# A helical minibinder on ribosomal protein bL17

The starting design was a 63-residue minibinder whose second and third helices lay against a sheet of bL17, a protein of the bacterial large ribosomal subunit.

Target sequence: MRHKVHGRKLNRDTAHRNALRRNLVADLLVFEKITTTEAKARTIRPAAEKMITLAKRGLSSSSEQPASSIHARRLAAARLPNSRTQEGEDGSFEEVDVVRKLFEEIAPRYANRPGGYTRMVKIGRRPGDNADMAVVMLVED

Starting binder: DEEEEERRDADLPPADRALNRRYYRLWRERVRETGPPQTIEGRAEFAEEVHRRAQREAREARQ

Computed backbone of the complex, before any changes:
């Protein structure tokens, strides 16, 4: 009988897919636009929108219960990488705290929007492997 | 080809389908004027342009 203590049950590729998902979600939140395969786009859109909803709920309840914002930030930090590097308008590079941007910039933007924070455009097949490609973008309110 | 596009996009929410129809329409116009974007990066830039234009028009209509 085989026993896989670290493989997360039956599928070792699950950890790989989760890491990719975390990185793509963070890229979408920080850069507000990503180009990826259609399959990856379908997976990461609900994940990104759940992160935005998590942050919105944490912020909306923090006036009554300050611990709810801290709790929401901890949950988001568990699901997102710490930072992404972004080129500034003057050509400099800056490090972006992903969770901070989510709570301080992204979530407040959608305070009055009930959902549907992303859009996807199918842009055709990539040369070489012929993968179906898409762009995922945040809605600008 | 329009029927294929509709079947391709049937799995998308209505707002996404509308954006994709706009993208394809403006793509045909761009091809006629200046030729198609040659790379995936160029197509992605065009998609972003279409998205921003659609949002600008929606904001203006709310005035």
């Amino acid at each position: 009988m085989r026993h896989k203590v670290h493989g997360r049950k039956l599928n070792r590729d699950t950890a790989h897919r989760n890491a990719l998902r975390r990185n793509l979600v963070a890229d979408l939140l920080v850069f507000e636009k990503i180009t990826t395969t259609e399959a990856k786009a379908r997976t990461i859109r609900p994940a990104a929108e759940k992160m935005i909803t998590l942050a919105k709920r944490g912020l909306s309840s923090s006036s009554e219960q300050p611990a709810s914002s801290i709790h929401a930030r901890r949950l988001a930090a568990a699901r997102l990488p710490n930072s992404r590097t972004q080129e500034g308008e003057d050509g400099s590079f800056e490090e972006v705290d992903v969770v901070r941007k989510l709570f301080e910039e992204i979530a407040p933007r959608y305070a009055n929007r009930p959902g549907g924070y992303t859009r996807m455009v199918k842009i055709g097949r990539r040369p070489g492997d012929n993968a179906d490609m898409a762009v995922v973008m945040l809605v600008e309110d | 080809d329009e029927e294929e596009e509709e079947r391709r996009d049937a799995d998308l929410p209505p707002a996404d389908r509308a954006l994709n129809r706009r993208y394809y329409r403006l793509w045909r116009e761009r091809v006629r004027e200046t030729g198609p974007p040659q790379t995936i990066e160029g197509r992605a830039e065009f998609a972003e342009e279409v998205h921003r234009r659609a949002q600008r028009e929606a904001r203006e209509a709310r005035q």

The end of helix 1 and the following loop sat by target Lys122 and Arg42. Helix 2 ran along the target strand from Arg119 to Ile123, while helix 3 reached from target Arg126 across Met137 to Glu140.

All structures here were computed, and every verdict on binding came from a predicted assessment of the interface, not a measurement. Each mutant was made from, and compared with, the reference, meaning the best design up to then. Mutations always refer to the binder.

## Helices 2 and 3 against the sheet

Ile40Val shortened a helix 3 side chain that rested on target Arg126 and Met133. Judged against the reference, the mutant's predicted hold was far looser, and it was dropped. No reliable pose emerged. Valine is only one carbon smaller, so this patch may have needed the full reach of isoleucine.

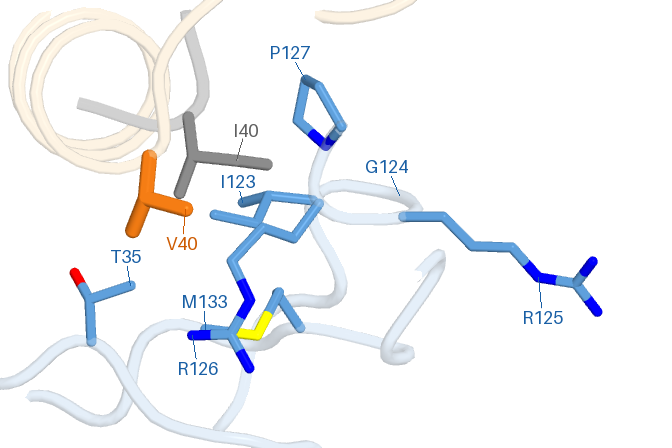
Ile40Val near target Ile123, Arg126 and Met133, with the old side chain gray, the new one orange and target residues blue. These views use one predicted model apiece and draw its polar contacts as dashes; some don't hold up in repeat predictions, and the text doesn't count them.

The next mutant combined Arg8Tyr, Ala44Met and Ala47Val. The backbone of Arg8, in helix 1, hydrogen-bonded to target Lys122. In helix 3, Ala44 grazed target Lys33, Thr35, Ile123 and Val135, and Ala47 lay on Val121. The computed comparison came out far worse, and the reference stayed. The binder could not be placed with confidence. Enlarging both alanines may have crowded the helix off the sheet, though no mutation could be singled out.

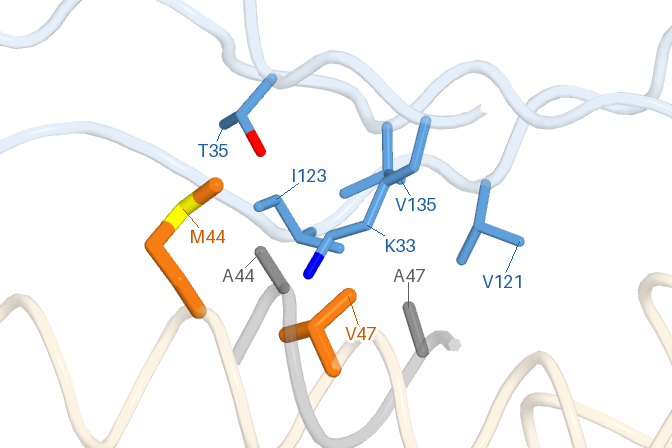
Ala47Val and Ala44Met, overlaid on the earlier pose, with target Thr35, Val121 and Val135.

Leu12Ala, Tyr23Val and Ala44Tyr came together. Loop residue Leu12 leaned on target Lys122, Tyr23 in helix 2 covered target Val121 and Ile123, and Ala44 just brushed the sheet. The set was predicted to weaken binding greatly and was discarded. Again there was no dependable pose. Lost packing from the shortened residues, or a ring too large for position 44, could have been responsible.

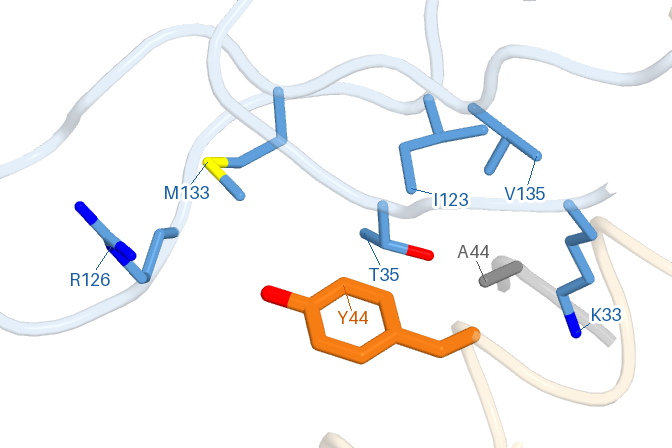
Ala44Tyr, overlaid on the earlier pose, among target Lys33, Thr35, Ile123 and Val135.

Leu19Ile altered a helix 2 residue in contact with target Arg119 and Val121. Carrying it, the binder was severely impaired in predicted binding, so leucine stayed. Ile19 scarcely reached Arg119, and binder Tyr24 lost its hydrogen bond to the target Lys122 backbone. Isoleucine branches next to the main chain, which probably put its bulk in the wrong place.

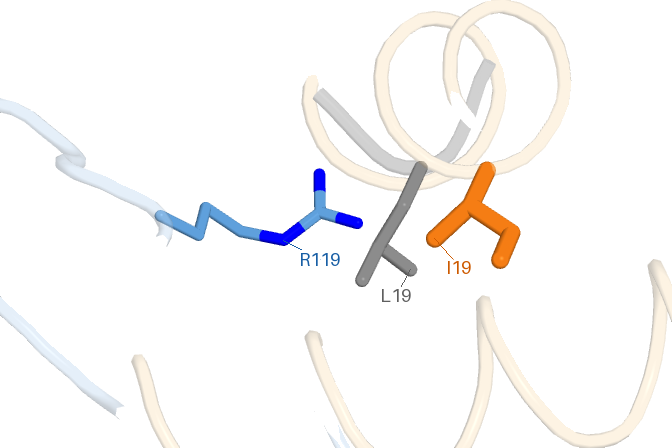
Leu19Ile beside target Arg119, with the old binder overlaid on the new pose.

Leu19His was then joined by Glu48Ile and His51Met in helix 3. Leu19 lay on target Arg119 and Val121. Glu48 touched target Met137 and formed a salt bridge with Lys33, while His51 met target Arg119 and Met137 and hydrogen-bonded to the Leu138 backbone. The modelled hold was firmer, and this mutant became the reference.

His19 kept the Arg119 contact, Ile48 still lay against Lys33 and Met137, and Met51 spread over Arg119, Val121, Val135 and Met137. Binder Arg52 now touched target Met137, while binder Ala15 and Asn20 lost some contacts. Better coverage of the nonpolar sheet plausibly outweighed the lost polar bonds, but the credit belonged to the mutations as a group.

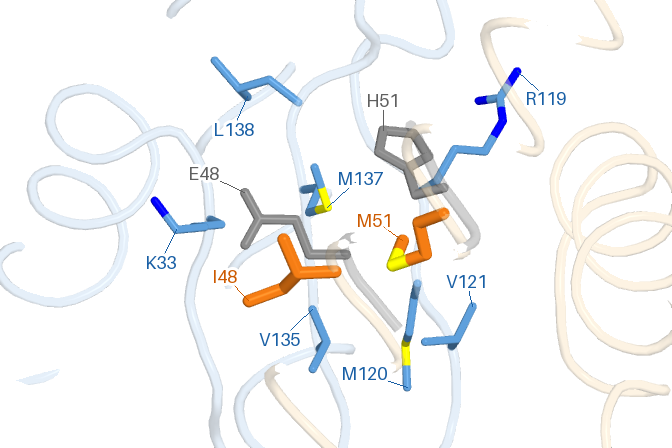
His51Met and Glu48Ile with target Lys33, Arg119, Val121, Val135 and Met137.

Arg52Lys changed a helix 3 residue that touched target Met137, formed a salt bridge with Glu140 and sat close to the like charge of Lys33. The computed comparison came out about even, and arginine was kept. Lys52 still rested on Met137 and Glu140 but had neither the bridge nor the close approach to Lys33. Those effects may have cancelled, or both may have been small.

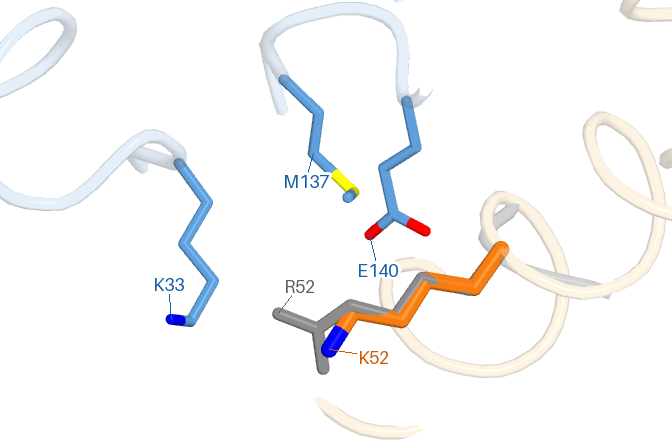
Arg52Lys with target Lys33, Met137 and Glu140.

## Around target Lys122 and Arg119

Asp9Ile replaced a helix 1 residue that only skimmed target Lys122. It was predicted to leave binding essentially unchanged and was not adopted. Ile9 made no lasting target contact. Binder Leu12 came off Lys122 and Met51 picked up target Met120. Position 9 seemed peripheral to the interface.

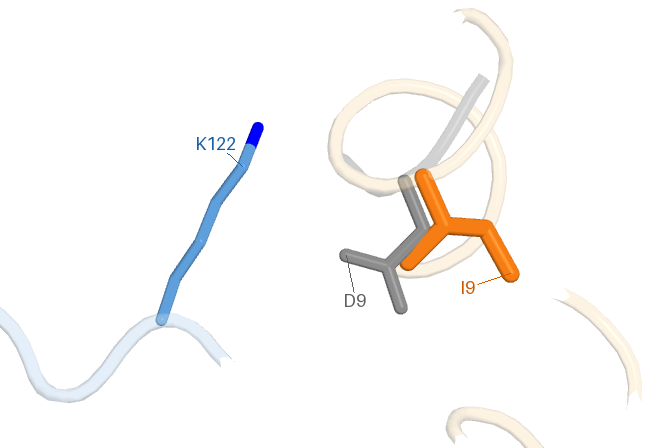
Asp9Ile near target Lys122.

Arg8Gln, Ile40Lys and Arg52Leu were tested together. Arg8 lay against target Lys122 and bonded to it through its backbone, Ile40 now sat on target Ile123, Pro127 and Met133, and Arg52 paired with target Glu140. Predicted binding was badly impaired, and the reference stood. No trustworthy pose was found. A charge on the nonpolar patch at position 40 was a plausible cause, although the other mutations could have contributed.

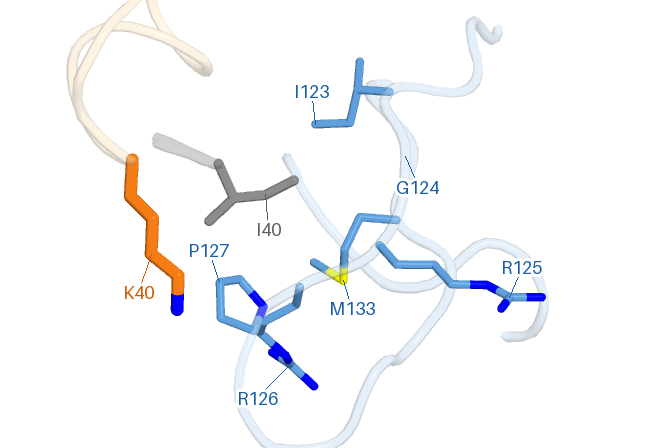
Ile40Lys, overlaid on the earlier pose, with target Ile123, Arg126, Pro127 and Met133.

Another mutant carried Arg8Lys, Leu12Phe and Arg52Ala. Arg8 and Leu12 both contacted target Lys122, and Arg52 lay across target Met137 and Glu140. Its predicted hold was looser, so it was set aside. Lys8 kept the backbone bond, Phe12 turned toward target Arg42 and Met120, and Ala52 hardly reached Glu140. Binder Asp9 took over the Lys122 salt bridge from Asp11, and Asp16 lost its hydrogen bond to the target Met120 backbone. The rearranged polar network may have been a poorer fit.

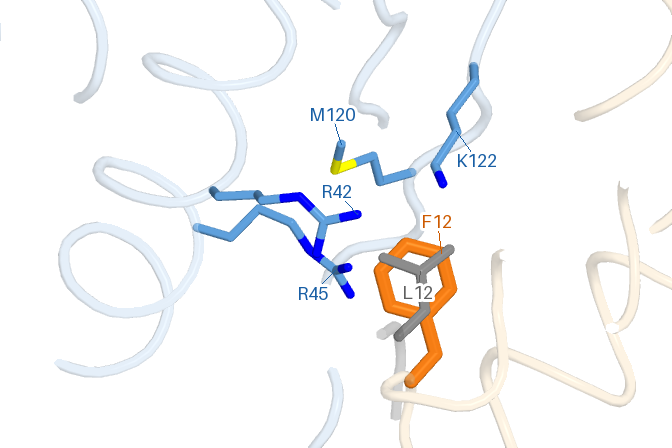
Leu12Phe with target Arg42, Arg45, Met120 and Lys122.

His19Tyr enlarged the helix 2 ring that lay on target Arg119. The computed comparison came out worse, and histidine remained. Tyr19 touched the same arginine, so the contacts did not explain the drop. Along with the isoleucine result, it suggested a site sensitive to side-chain shape.

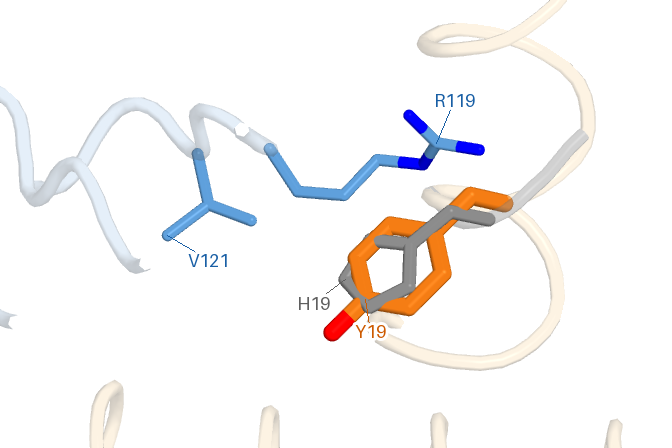
His19Tyr with target Arg119 and Val121.

Arg8Lys was next tried alone, at the residue that both leaned on and hydrogen-bonded to target Lys122. It was predicted to weaken binding and was not kept. Lys8 made only glancing contact. Binder Asp11 and Leu12 lost their interactions with Lys122, and Asp16 again lost its bond to target Met120. Arginine apparently helped organize this corner in a way that positive charge alone could not, which might also account for the earlier Lys8 mutant.

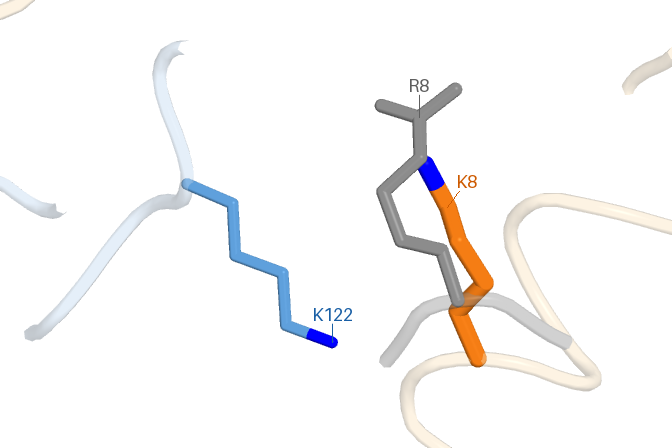
Arg8Lys beside target Lys122.

## Both ends of the Arg119 strand

Gln55Phe changed a helix 3 residue that touched target Val139 and hydrogen-bonded to the Glu140 backbone. Carrying it, the binder was improved in predicted binding, and this became the new reference. Phe55 lay across target Arg119, Met137, Val139 and Glu140, and binder Arg59 gained contact with target Asp141. The broad ring probably extended the nonpolar cover beside Met51 enough to repay the lost hydrogen bond.

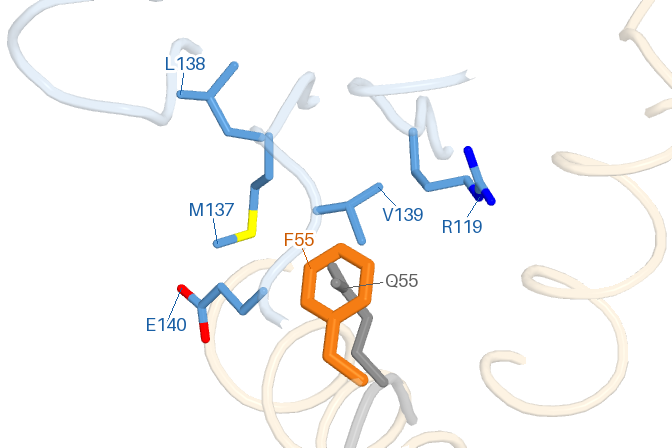
Gln55Phe with target Arg119, Met137, Val139 and Glu140.

Ala15Glu placed an acid in helix 2, where alanine by now only brushed target Arg119. The modelled hold was far looser than that of the reference, which was retained. Glu15 formed no salt bridge with Arg119. Binder Asp11 lost its bridges to target Arg42 and Lys122, and Arg8 no longer leaned on Lys122. Another negative charge near binder Asp11 and Asp16 may have unsettled the loop.

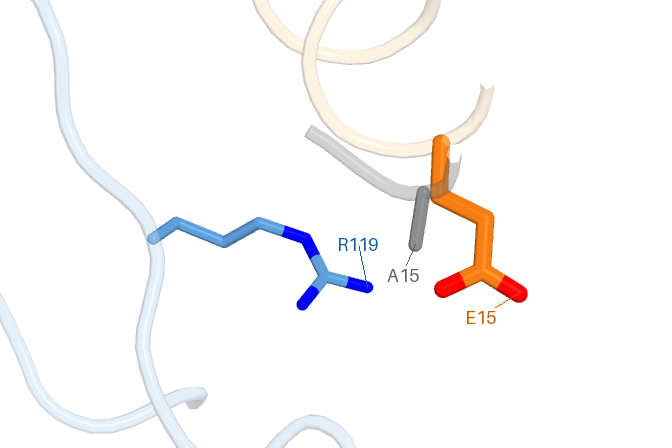
Ala15Glu near target Arg119.

Arg8Glu reversed the charge of the residue lying against target Lys122. The computed comparison came out worse, and arginine stayed. Glu8 kept the backbone hydrogen bond but gained no salt bridge, while binder Leu12 slipped off Lys122 and Asp16 stopped resting on target Arg119. As with lysine, the cost seemed to lie in losing arginine's packing and its support of neighboring contacts.

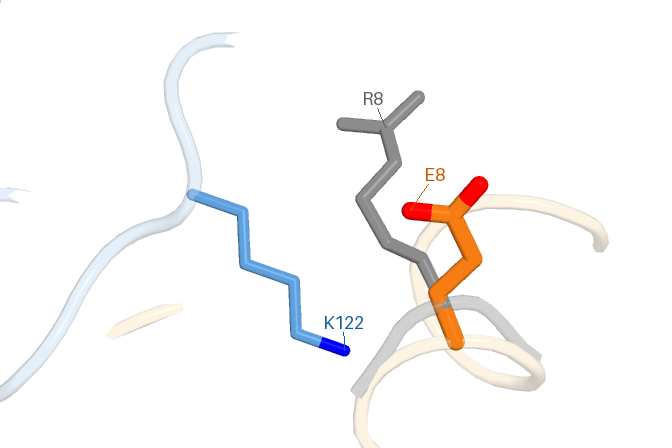
Arg8Glu beside target Lys122.

## The loops and their neighboring helices

Asp11Pro, Tyr23Trp and Arg43Ile were combined. Loop residue Asp11 formed salt bridges with target Arg42 and Lys122, and Tyr23 covered target Val121. Arg43, in helix 3, lay on target Ile123 and hydrogen-bonded to its backbone. The combination was predicted to weaken binding sharply and was abandoned. The pose was too uncertain to read. Neither proline nor isoleucine could supply those polar bonds, and tryptophan added bulk, so the cause stayed unresolved.

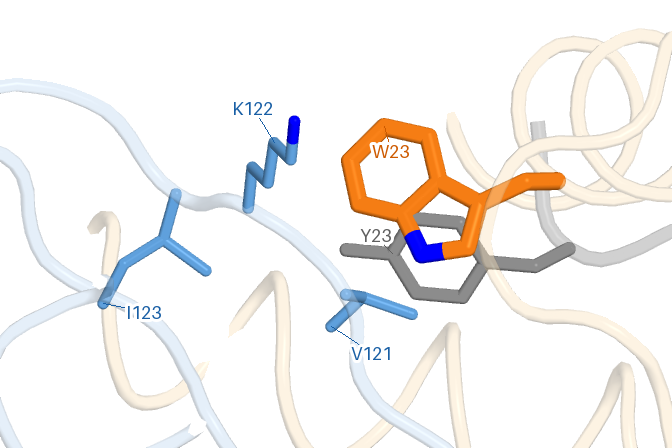
Tyr23Trp, overlaid on the earlier pose, with target Val121, Lys122 and Ile123.

Pro36Ala changed a residue in the loop before helix 3 that had no persistent target contact. Carrying it, the binder was about unchanged in predicted binding, and proline was kept. Ala36 also stayed clear of the target, suggesting that this loop tolerated the extra flexibility.

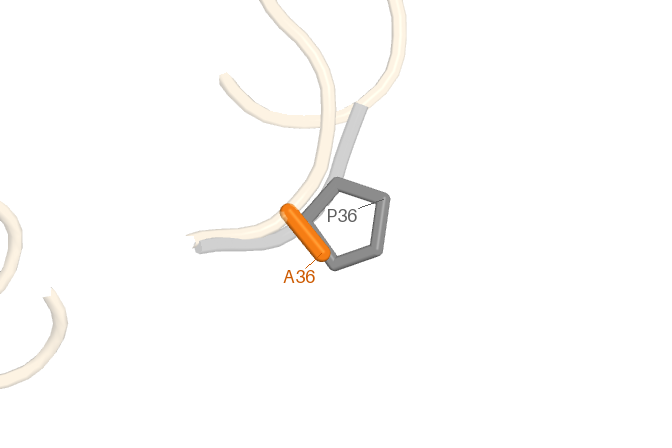
Pro36Ala, with no target residue near enough to be drawn.

## What the bL17 surface favored

The best design carried Leu19His, Glu48Ile, His51Met and Gln55Phe. It had a confidently modelled interface and was predicted to bind far better than the start.

Final binder: DEEEEERRDADLPPADRAHNRRYYRLWRERVRETGPPQTIEGRAEFAIEVMRRAFREAREARQ

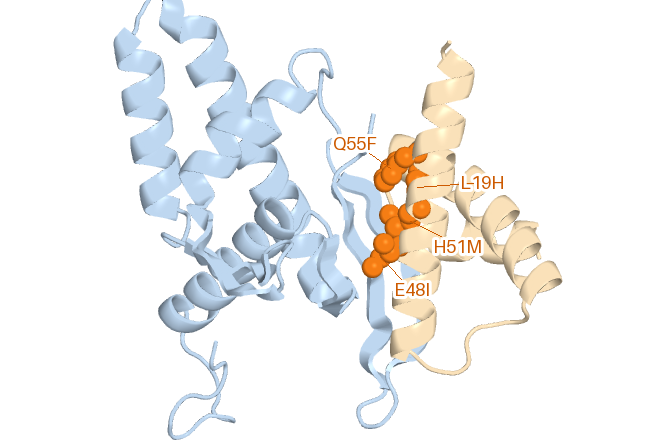
The final complex, with the target pale blue, the binder pale orange and side chains differing from the start as orange spheres.

The predictions favored a nonpolar face on helix 3, with Ile48, Met51 and Phe55 covering the sheet around target Val121, Val135, Met137 and Val139. Of these, only Phe55 was tested alone. They also favored full-length Ile40 on the patch by target Met133, and His19 over tyrosine against target Arg119. Small residues at binder positions 44 and 47 looked prudent, though larger ones appeared only in combinations.

At the polar edge, the models favored binder Arg8 against target Lys122, with Asp11 bridging target Arg42 and Lys122 and Asp16 pairing with target Arg45. Binder Asp16, Asn20 and Arg43 hydrogen-bonded to the target strand's backbone, while Tyr23 covered Val121. Positions 9 and 36 tolerated the changes tried, and position 52 accepted lysine.

The predictions argued against shortening Ile40, placing isoleucine at 19, replacing Arg8, or adding an acid at 15. Although the target surface was rich in positive charge, neither glutamate placed near it found a salt bridge, and the predicted gains came with broader nonpolar packing.